Designing a minibinder against a DUF507 family protein

The chemical problem here was a greasy surface with charges set into it. A binder had to cover aliphatic side chains and a tryptophan, yet also live beside acids and lysines that punish a badly placed charge. The target was a bacterial DUF507 family protein, and the binder was a 65-residue minibinder of three helices. Every structure and every verdict on binding was computed; nothing was measured at the bench.

Target sequence: MRLTEYEISKIVHKVFTTWKAEKLMTPIASEGEILLLLEDLLRKNMQAEDALNLEVQKMVDALVEQSPEEIDQHKMFQLVKKQLIKERKLVI

Starting binder: MSEEEEEREEAEIMLMMNAVKMMKQEGNEELLEKLGMKSPEDFKKLEKALEEWWKRKRKKKEEEE

Predicted complex (target, then binder):
């Protein structure tokens, strides 16, 4: 799922507020510093998924090109993606 | 609440669960210190609480519908 910078900021604020309310953390730094770091973390996660999707699509394209029979590309994409996530222990 | 809003909210929660898991990976020590989290167990508690919050929210929606 793709989120705008505004949507990322809203999610981070919501989660930070929830984590404080549930007493799951004891912030030492300012709210602003923590929010910026959390936003960067989410952005990196989205970028990692985008990169994986591109890699998976290339692998699927190669398999389709080599196959004498038609392959359900959507199903193959999902299977390859799940396998790579598991093998590489990706957080996606 | 519409189906689009539910899907968005679920996606938001999943992203934050992923962020918590990423914080446990190497290279995030500065963030951990600033959050006051000192051990991987602190992050396990956070992950569990977020999952429970998500489950409670889904149950509420089913009851209202």
């Amino acid at each position: 799922m793709r989120l705008t910078e505004y949507e990322i900021s809203k999610i981070v604020h919501k989660v930070f507020t929830t984590w404080k309310a549930e007493k799951l953390m004891t912030p030492i730094a300012s709210e602003g510093e923590i929010l910026l770091l959390l936003e960067d973390l989410l952005r990196k996660n989205m970028q990692a998924e985008d990169a994986l999707n591109l890699e998976v699509q290339k692998m699927v394209d190669a398999l389709v090109e080599q196959s004498p029979e038609e392959i359900d590309q959507h199903k193959m994409f999902q299977l390859v993606k799940k396998q790579l996530i598991k093998e590489r222990k990706l957080v996606i | 609440m519409s189906e689009e809003e539910e899907e968005r909210e679920e996606a938001e929660i999943m992203l934050m669960m992923n962020a918590v898991k990423m914080m446990k990976q190497e290279g995030n020590e500065e963030l951990l210190e600033k959050l006051g989290m000192k051990s991987p167990e602190d992050f396990k508690k956070l992950e569990k609480a977020l999952e429970e919050w998500w489950k409670r929210k889904r149950k509420k929606k089913e009851e209202e519908e």

On the target, I11, V15, W19, L37, L38 and L41 supplied much of the grease, with E7, K14, E22 and E33 among the charges. V91 lay near the chain's end. The starting binder set helix 1 along much of this surface. Its helix 2 met the target around I34 and L37, and its helix 3 met W19 and L24. Each round below tested its edits on the incumbent, the best design so far.

Round 1. The edit was K21F, on binder helix 1. It was predicted to impair binding, so the starting design remained the incumbent. K21 had rested against target V91, presumably through the carbon chain of the lysine. F21 had no reliably placed contact there. Losing that contact may explain the result; being hydrophobic was not enough by itself.

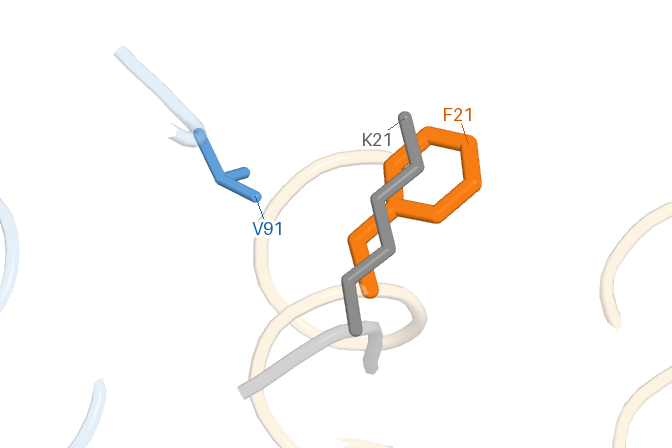
K21F on the binder, with target V91 drawn. Here and below, any dashes link polar atoms that lie close in one sampled model; the text follows the consensus of the predictions, so the two can differ.

Round 2. The edit was R58K, on binder helix 3. The prediction showed essentially no change, and the incumbent stayed. Neither side chain had a lasting contact with the target, and both carry a positive charge, so a neutral result is unsurprising.

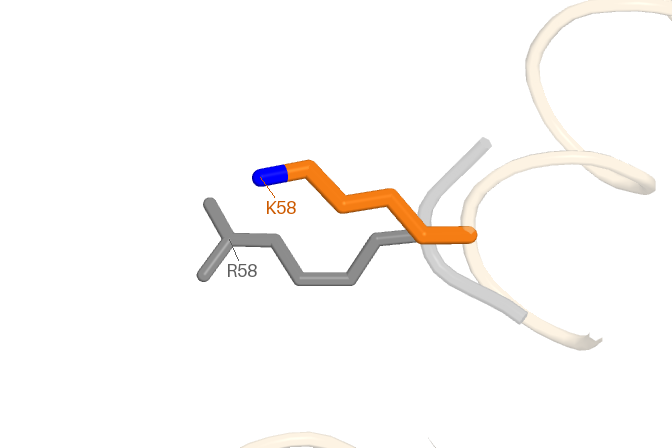
R58K on the binder, with no target residue close enough to be drawn.

Round 3. Two edits went in together: K34H on helix 2 and M37V in the loop after it. The pair came out level with the incumbent in the prediction, and was not carried forward. Position 34 kept its backbone hydrogen bonds with target I28 and A29, which do not depend on the side chain, and H34 added contact with L37. M37 had only grazed L24 and M25, and V37 lost even that. The preserved backbone bonds may be why so little changed.

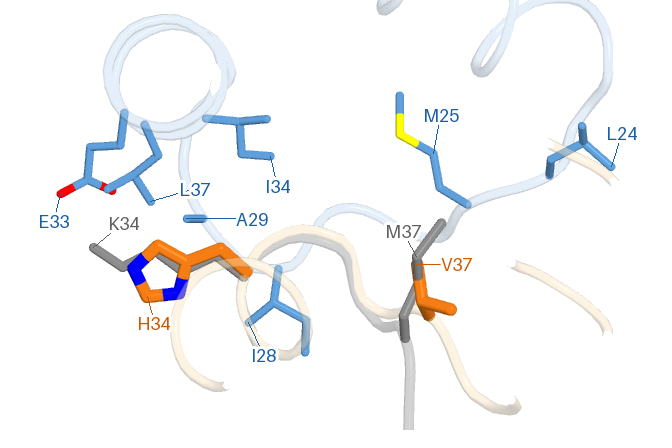
K34H and M37V on the binder, with target L24, M25, I28, A29, E33, I34 and L37 drawn.

Round 4. The edits were A49G and L50M, neighbors on binder helix 3. Together they were predicted to bind far more tightly, and the double variant became the incumbent. A49 had packed against target L24, while G49, with no side chain, only brushed it. L50 had been at the margin of W19; M50 packed against T18, W19 and L24. The long, flexible methionine probably accounts for the wider contact, but the edits were never separated, so neither can claim the gain. Nearby, M16 also picked up T18 and K14.

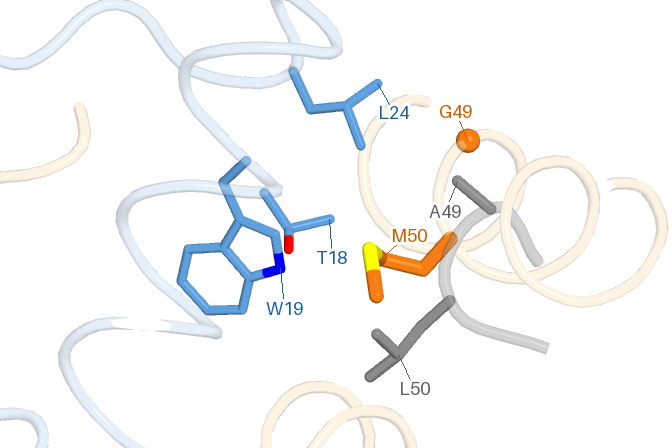
L50M and A49G on the binder, with target T18, W19 and L24 drawn.

Round 5. The edits were M23F on helix 1 and L31F on helix 2. The pair was predicted to bind far more weakly, and the incumbent stood. M23 had covered target W19, and L31 had nestled against L37 and L38. Neither phenylalanine had a dependable contact in the model. The rigid rings may have suited these spots poorly, though the round cannot say which one did more harm.

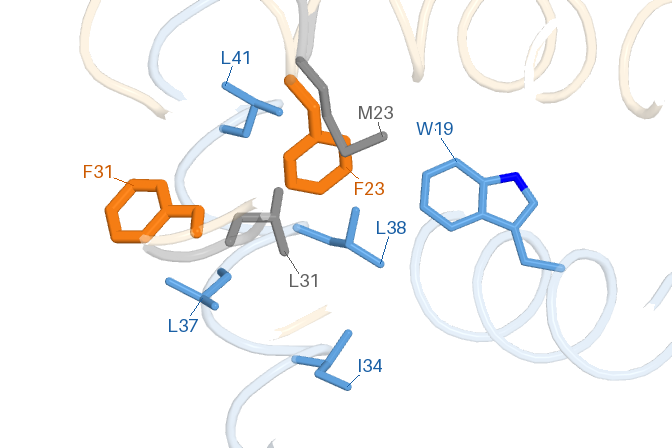
L31F and M23F on the binder, with target W19, I34, L37, L38 and L41 drawn.

Round 6. The edit was M22V, on binder helix 1. It came out behind in the prediction and was dropped. M22 had reached target L41, L42, N45 and V91; the shorter V22 kept all but L42. Elsewhere, N18 lost its contact with V91, and K34 lost a salt bridge with E33. The likeliest reading is that valine was too small to cover the same patch.

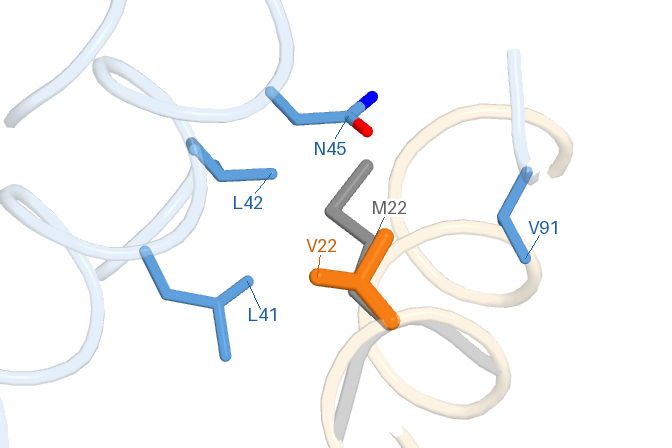
M22V on the binder, with target L41, L42, N45 and V91 drawn.

Round 7. The edit was W53F, on binder helix 3. The result was a predicted loss, leaving the incumbent in place. Both W53 and F53 packed against target T18 and E22, so the contact list at this position does not separate them. Phenylalanine is the smaller aromatic, and may simply have covered less of the surface. M16 also lost its contact with T18, and K57 came near K14, placing two positive charges close together.

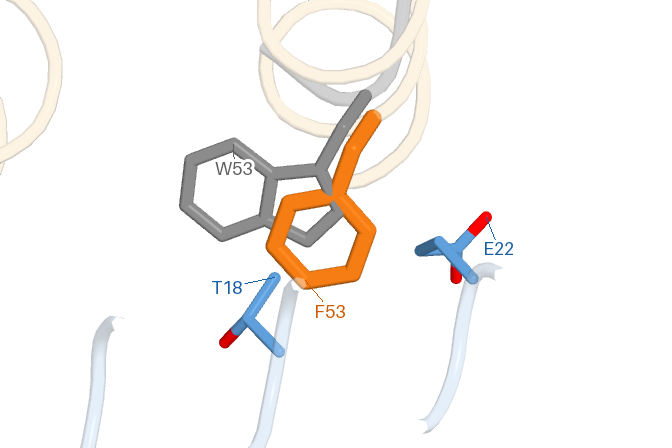
W53F on the binder, with target T18 and E22 drawn.

Round 8. The edit was L35M, on binder helix 2. Predicted binding was about the same, and L35 was retained. The backbone hydrogen bond with target T26 survived, as did packing against W19 and I34, while M35 added M25. Two flexible hydrophobic side chains of similar size appear interchangeable here, and the extra contact brought no clear benefit.

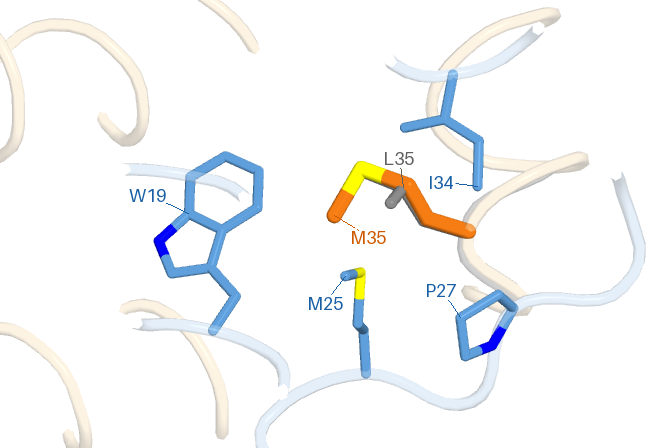
L35M on the binder, with target W19, M25, P27 and I34 drawn.

Round 9. The edits were N18Y and V20A, both on binder helix 1. They were predicted to impair binding, and the incumbent held. N18 had touched target V91 and V20 had touched W19; neither replacement kept a steady contact. Alanine is smaller than valine, which may explain the loss at 20, but the pair was tested only together. New contacts from L15, A19 and L31 did not make up the difference.

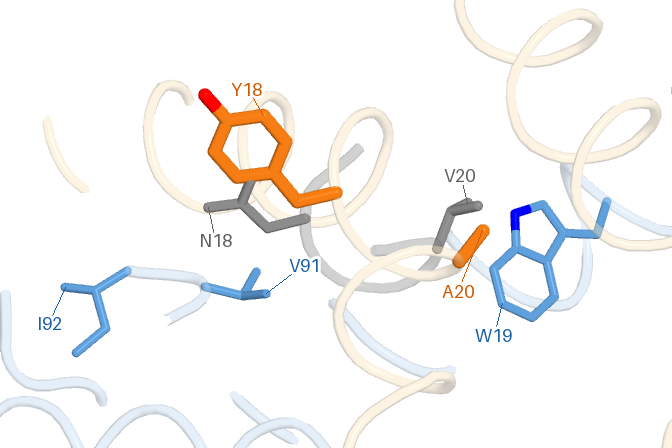
N18Y and V20A on the binder, with target W19, V91 and I92 drawn.

Round 10. The edits were K21R on helix 1 and R56L on helix 3. This pair was predicted to bind more weakly and went no further. R21 kept the lysine's contact with target V91. R56 had formed a salt bridge with E22, which uncharged L56 could not make. That lost charge pairing is a plausible cause, though a contribution from K21R cannot be excluded.

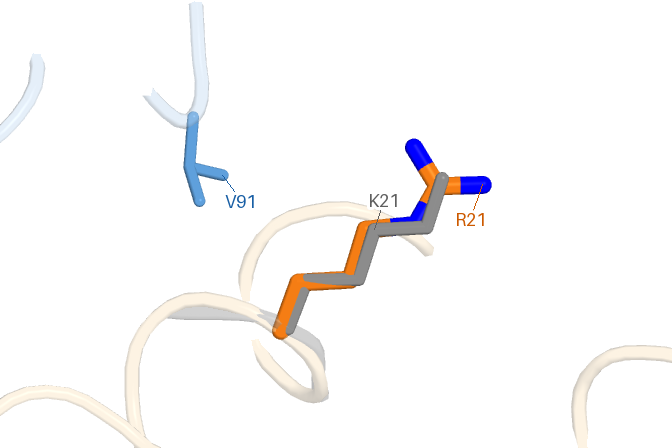
K21R on the binder, with target V91 drawn.

Round 11. The edits were L31M and E33L, both on binder helix 2. The prediction put them far behind, so neither was kept. M31 held target L37 and L38 and even added L41; position 33 merely skimmed I28 before and after. Around them, M16 lost K14, M22 lost L42 and E30 lost L37. Those scattered losses accompany the drop, but the contacts at the edited positions do not explain its size.

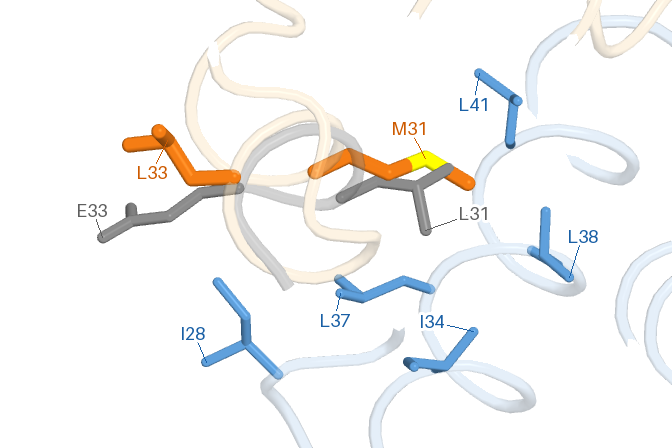
L31M and E33L on the binder, with target I28, I34, L37, L38 and L41 drawn.

Round 12. The edits were K21R on helix 1 and L31I on helix 2. Together they were predicted to impair binding, and the incumbent was unchanged. R21 still met target V91, and I31 still met L37 and L38. Isoleucine has the same size as leucine but a different branching, so shape might matter at 31; the contacts alone do not settle it. M50 also lost T18.

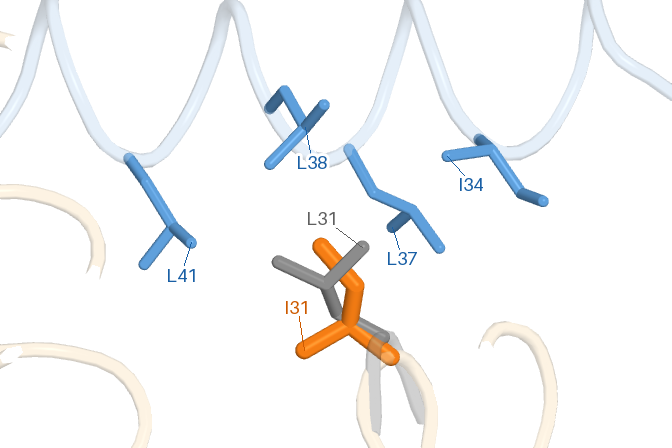
L31I on the binder, with target I34, L37, L38 and L41 drawn.

Round 13. The edits were K21H and M23L, both on binder helix 1. The pair was predicted to improve binding and became the new incumbent. H21 kept the contact with target V91, and L23 kept the one with W19. With the same partners before and after, the contacts do not reveal the source of the gain, nor how the two edits shared it.

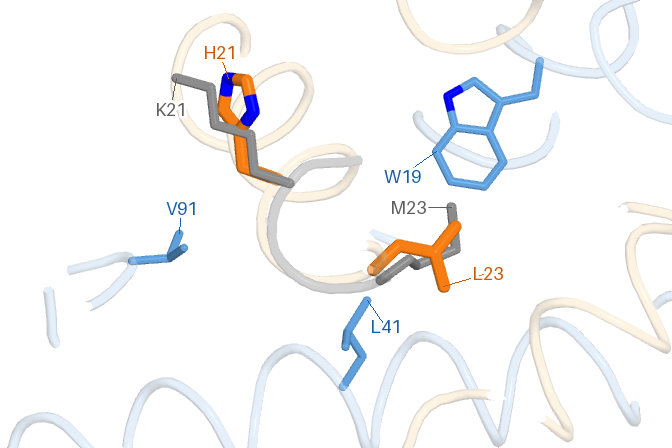
M23L and K21H on the binder, with target W19, L41 and V91 drawn.

Round 14. The edit was A19M, on binder helix 1. It was predicted to bind more tightly, and M19 was carried forward in a new incumbent. A19 had scarcely met target V15 and L41; M19 packed against V12, L38 and L42. A longer hydrophobic side chain probably filled space that alanine left open. Alongside it, L15 gained L42 and L23 gained L41.

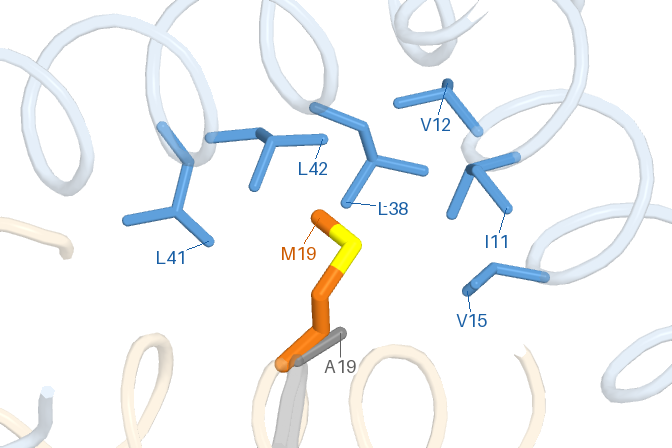
A19M on the binder, with target I11, V12, V15, L38, L41 and L42 drawn.

Round 15. The edits were E33R on helix 2 and L46F on helix 3. They were predicted to impair binding, so the incumbent remained. R33, like E33, only skirted target I28. F46 kept W19 and L24 and added M25, yet E12 lost I11, M16 lost K14 and M19 lost L42. The bulkier ring may have disturbed the fit, but the charge reversal at 33 was tested with it.

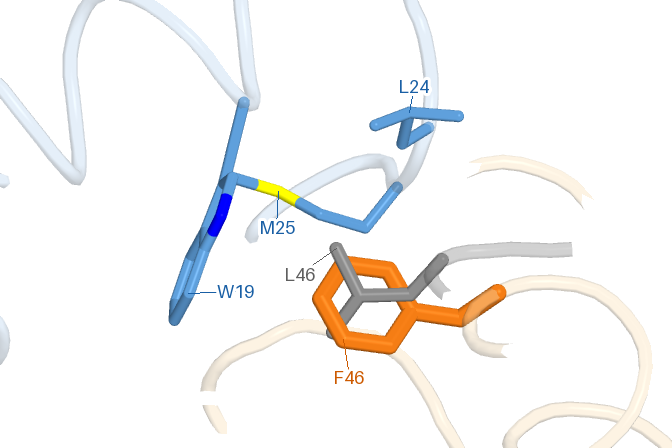
L46F on the binder, with target W19, L24 and M25 drawn.

Round 16. The edits were K44E and W53F, both on binder helix 3. The outcome was a predicted loss, and neither was adopted. Position 44 had no steady target contact with either residue. F53 again met T18 and E22, as W53 had, so reduced aromatic bulk remains a reasonable explanation. M19 lost L42 and M50 lost T18.

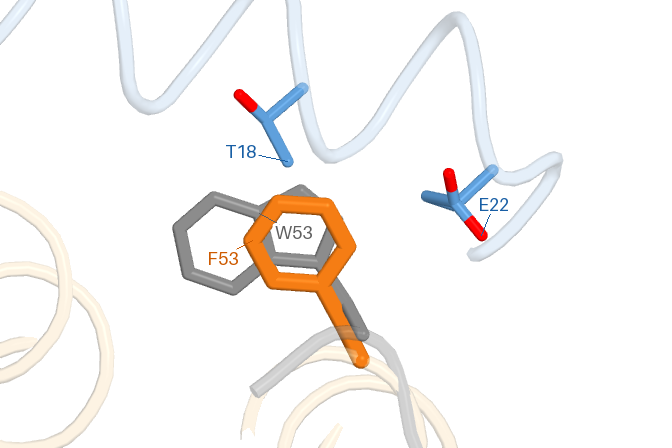
W53F on the binder, with target T18 and E22 drawn.

Round 17. The edits were E26D, in the loop after helix 1, and W53F on helix 3. This combination came out behind in the prediction; the incumbent stayed. Position 26 touched nothing steadily and kept its negative charge. F53 retained T18 and E22, but M19 lost V12 and L42, and M50 lost T18. The smaller ring is again the likelier cause.

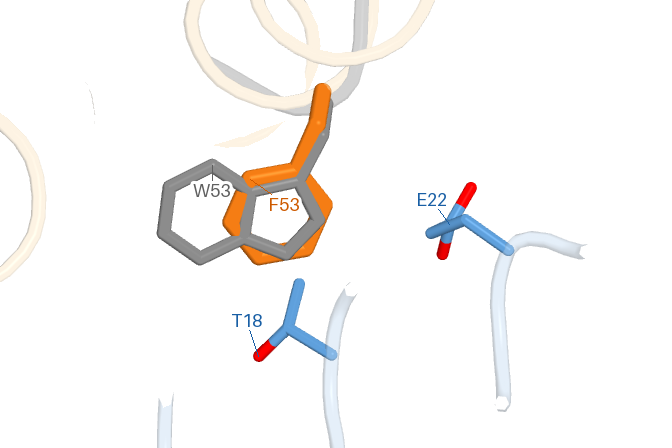
W53F on the binder, with target T18 and E22 drawn.

Round 18. The edits were E26D and G27N, side by side in that same loop. Predicted binding was indistinguishable from the incumbent's, which was kept. None of the old or new side chains had a steady contact with the target, which fits the lack of effect.

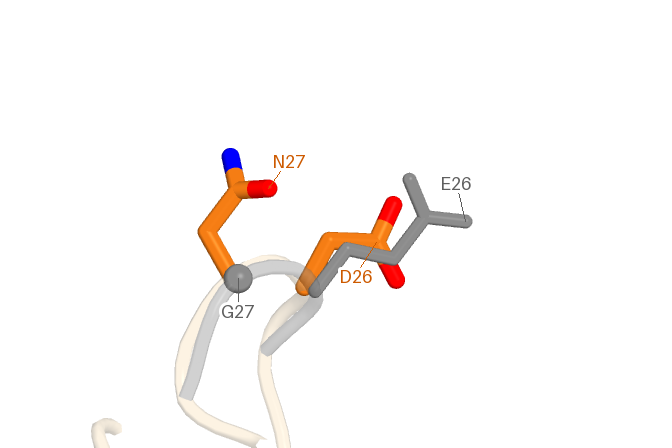
E26D and G27N on the binder, with no target residue close enough to be drawn.

Round 19. The edits were L23M on helix 1 and L46F on helix 3. The pair was predicted to bind more weakly and was set aside. M23 kept target W19 but lost L41; F46 again added M25 to W19 and L24. E12 lost I11, and M19 lost V12. Phenylalanine's bulk may again have been awkward at 46, though the change at 23 could have contributed.

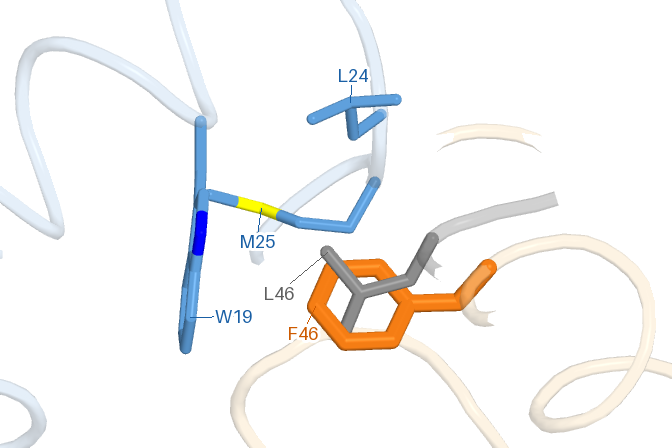
L46F on the binder, with target W19, L24 and M25 drawn.

The best design overall was the incumbent set in round 14, carrying A19M, K21H, M23L, A49G and L50M. It was predicted to bind far more tightly than the starting design.

Final binder: MSEEEEEREEAEIMLMMNMVHMLKQEGNEELLEKLGMKSPEDFKKLEKGMEEWWKRKRKKKEEEE

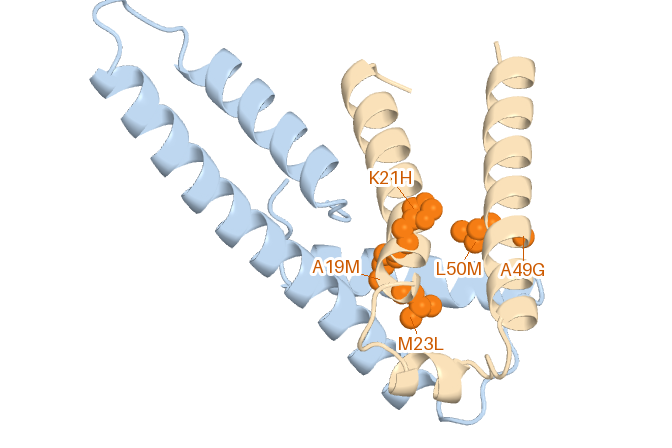
The whole final complex, with the target pale blue, the binder pale orange, and the side chains that differ from the start shown as orange spheres.

What does this target want from a binder? The predictions favor a helix 1 with well-fitted grease: M19 against V12, L38 and L42, M22 against L41, L42 and N45, and L23 against W19 and L41. At 19 and 22, longer side chains came out ahead of the smaller ones tried. At 21, histidine arrived in a winning pair; phenylalanine alone lost its contact with V91 and fared worse.

On helix 2, L31 is the safest choice against L37 and L38, since every pair that replaced it lost ground, though always with a partner edit. L35 could become methionine without a predicted penalty. On helix 3, the predictions favor tryptophan at 53 near T18 and E22, and leucine at 46 over phenylalanine, with the caution that L46F was never tried alone. M50 covers T18, W19 and L24, but its benefit cannot be separated from that of G49.

Charges should be matched: R8 pairs with E7, E12 with K14, K34 with E33, and R56 with E22. The predictions advise against trimming the side chains that cover the grease, or assuming that a larger ring or an added contact must help. Positions without steady contact, such as 26, 27 and 58, tolerated the conservative changes tried and offered little to gain.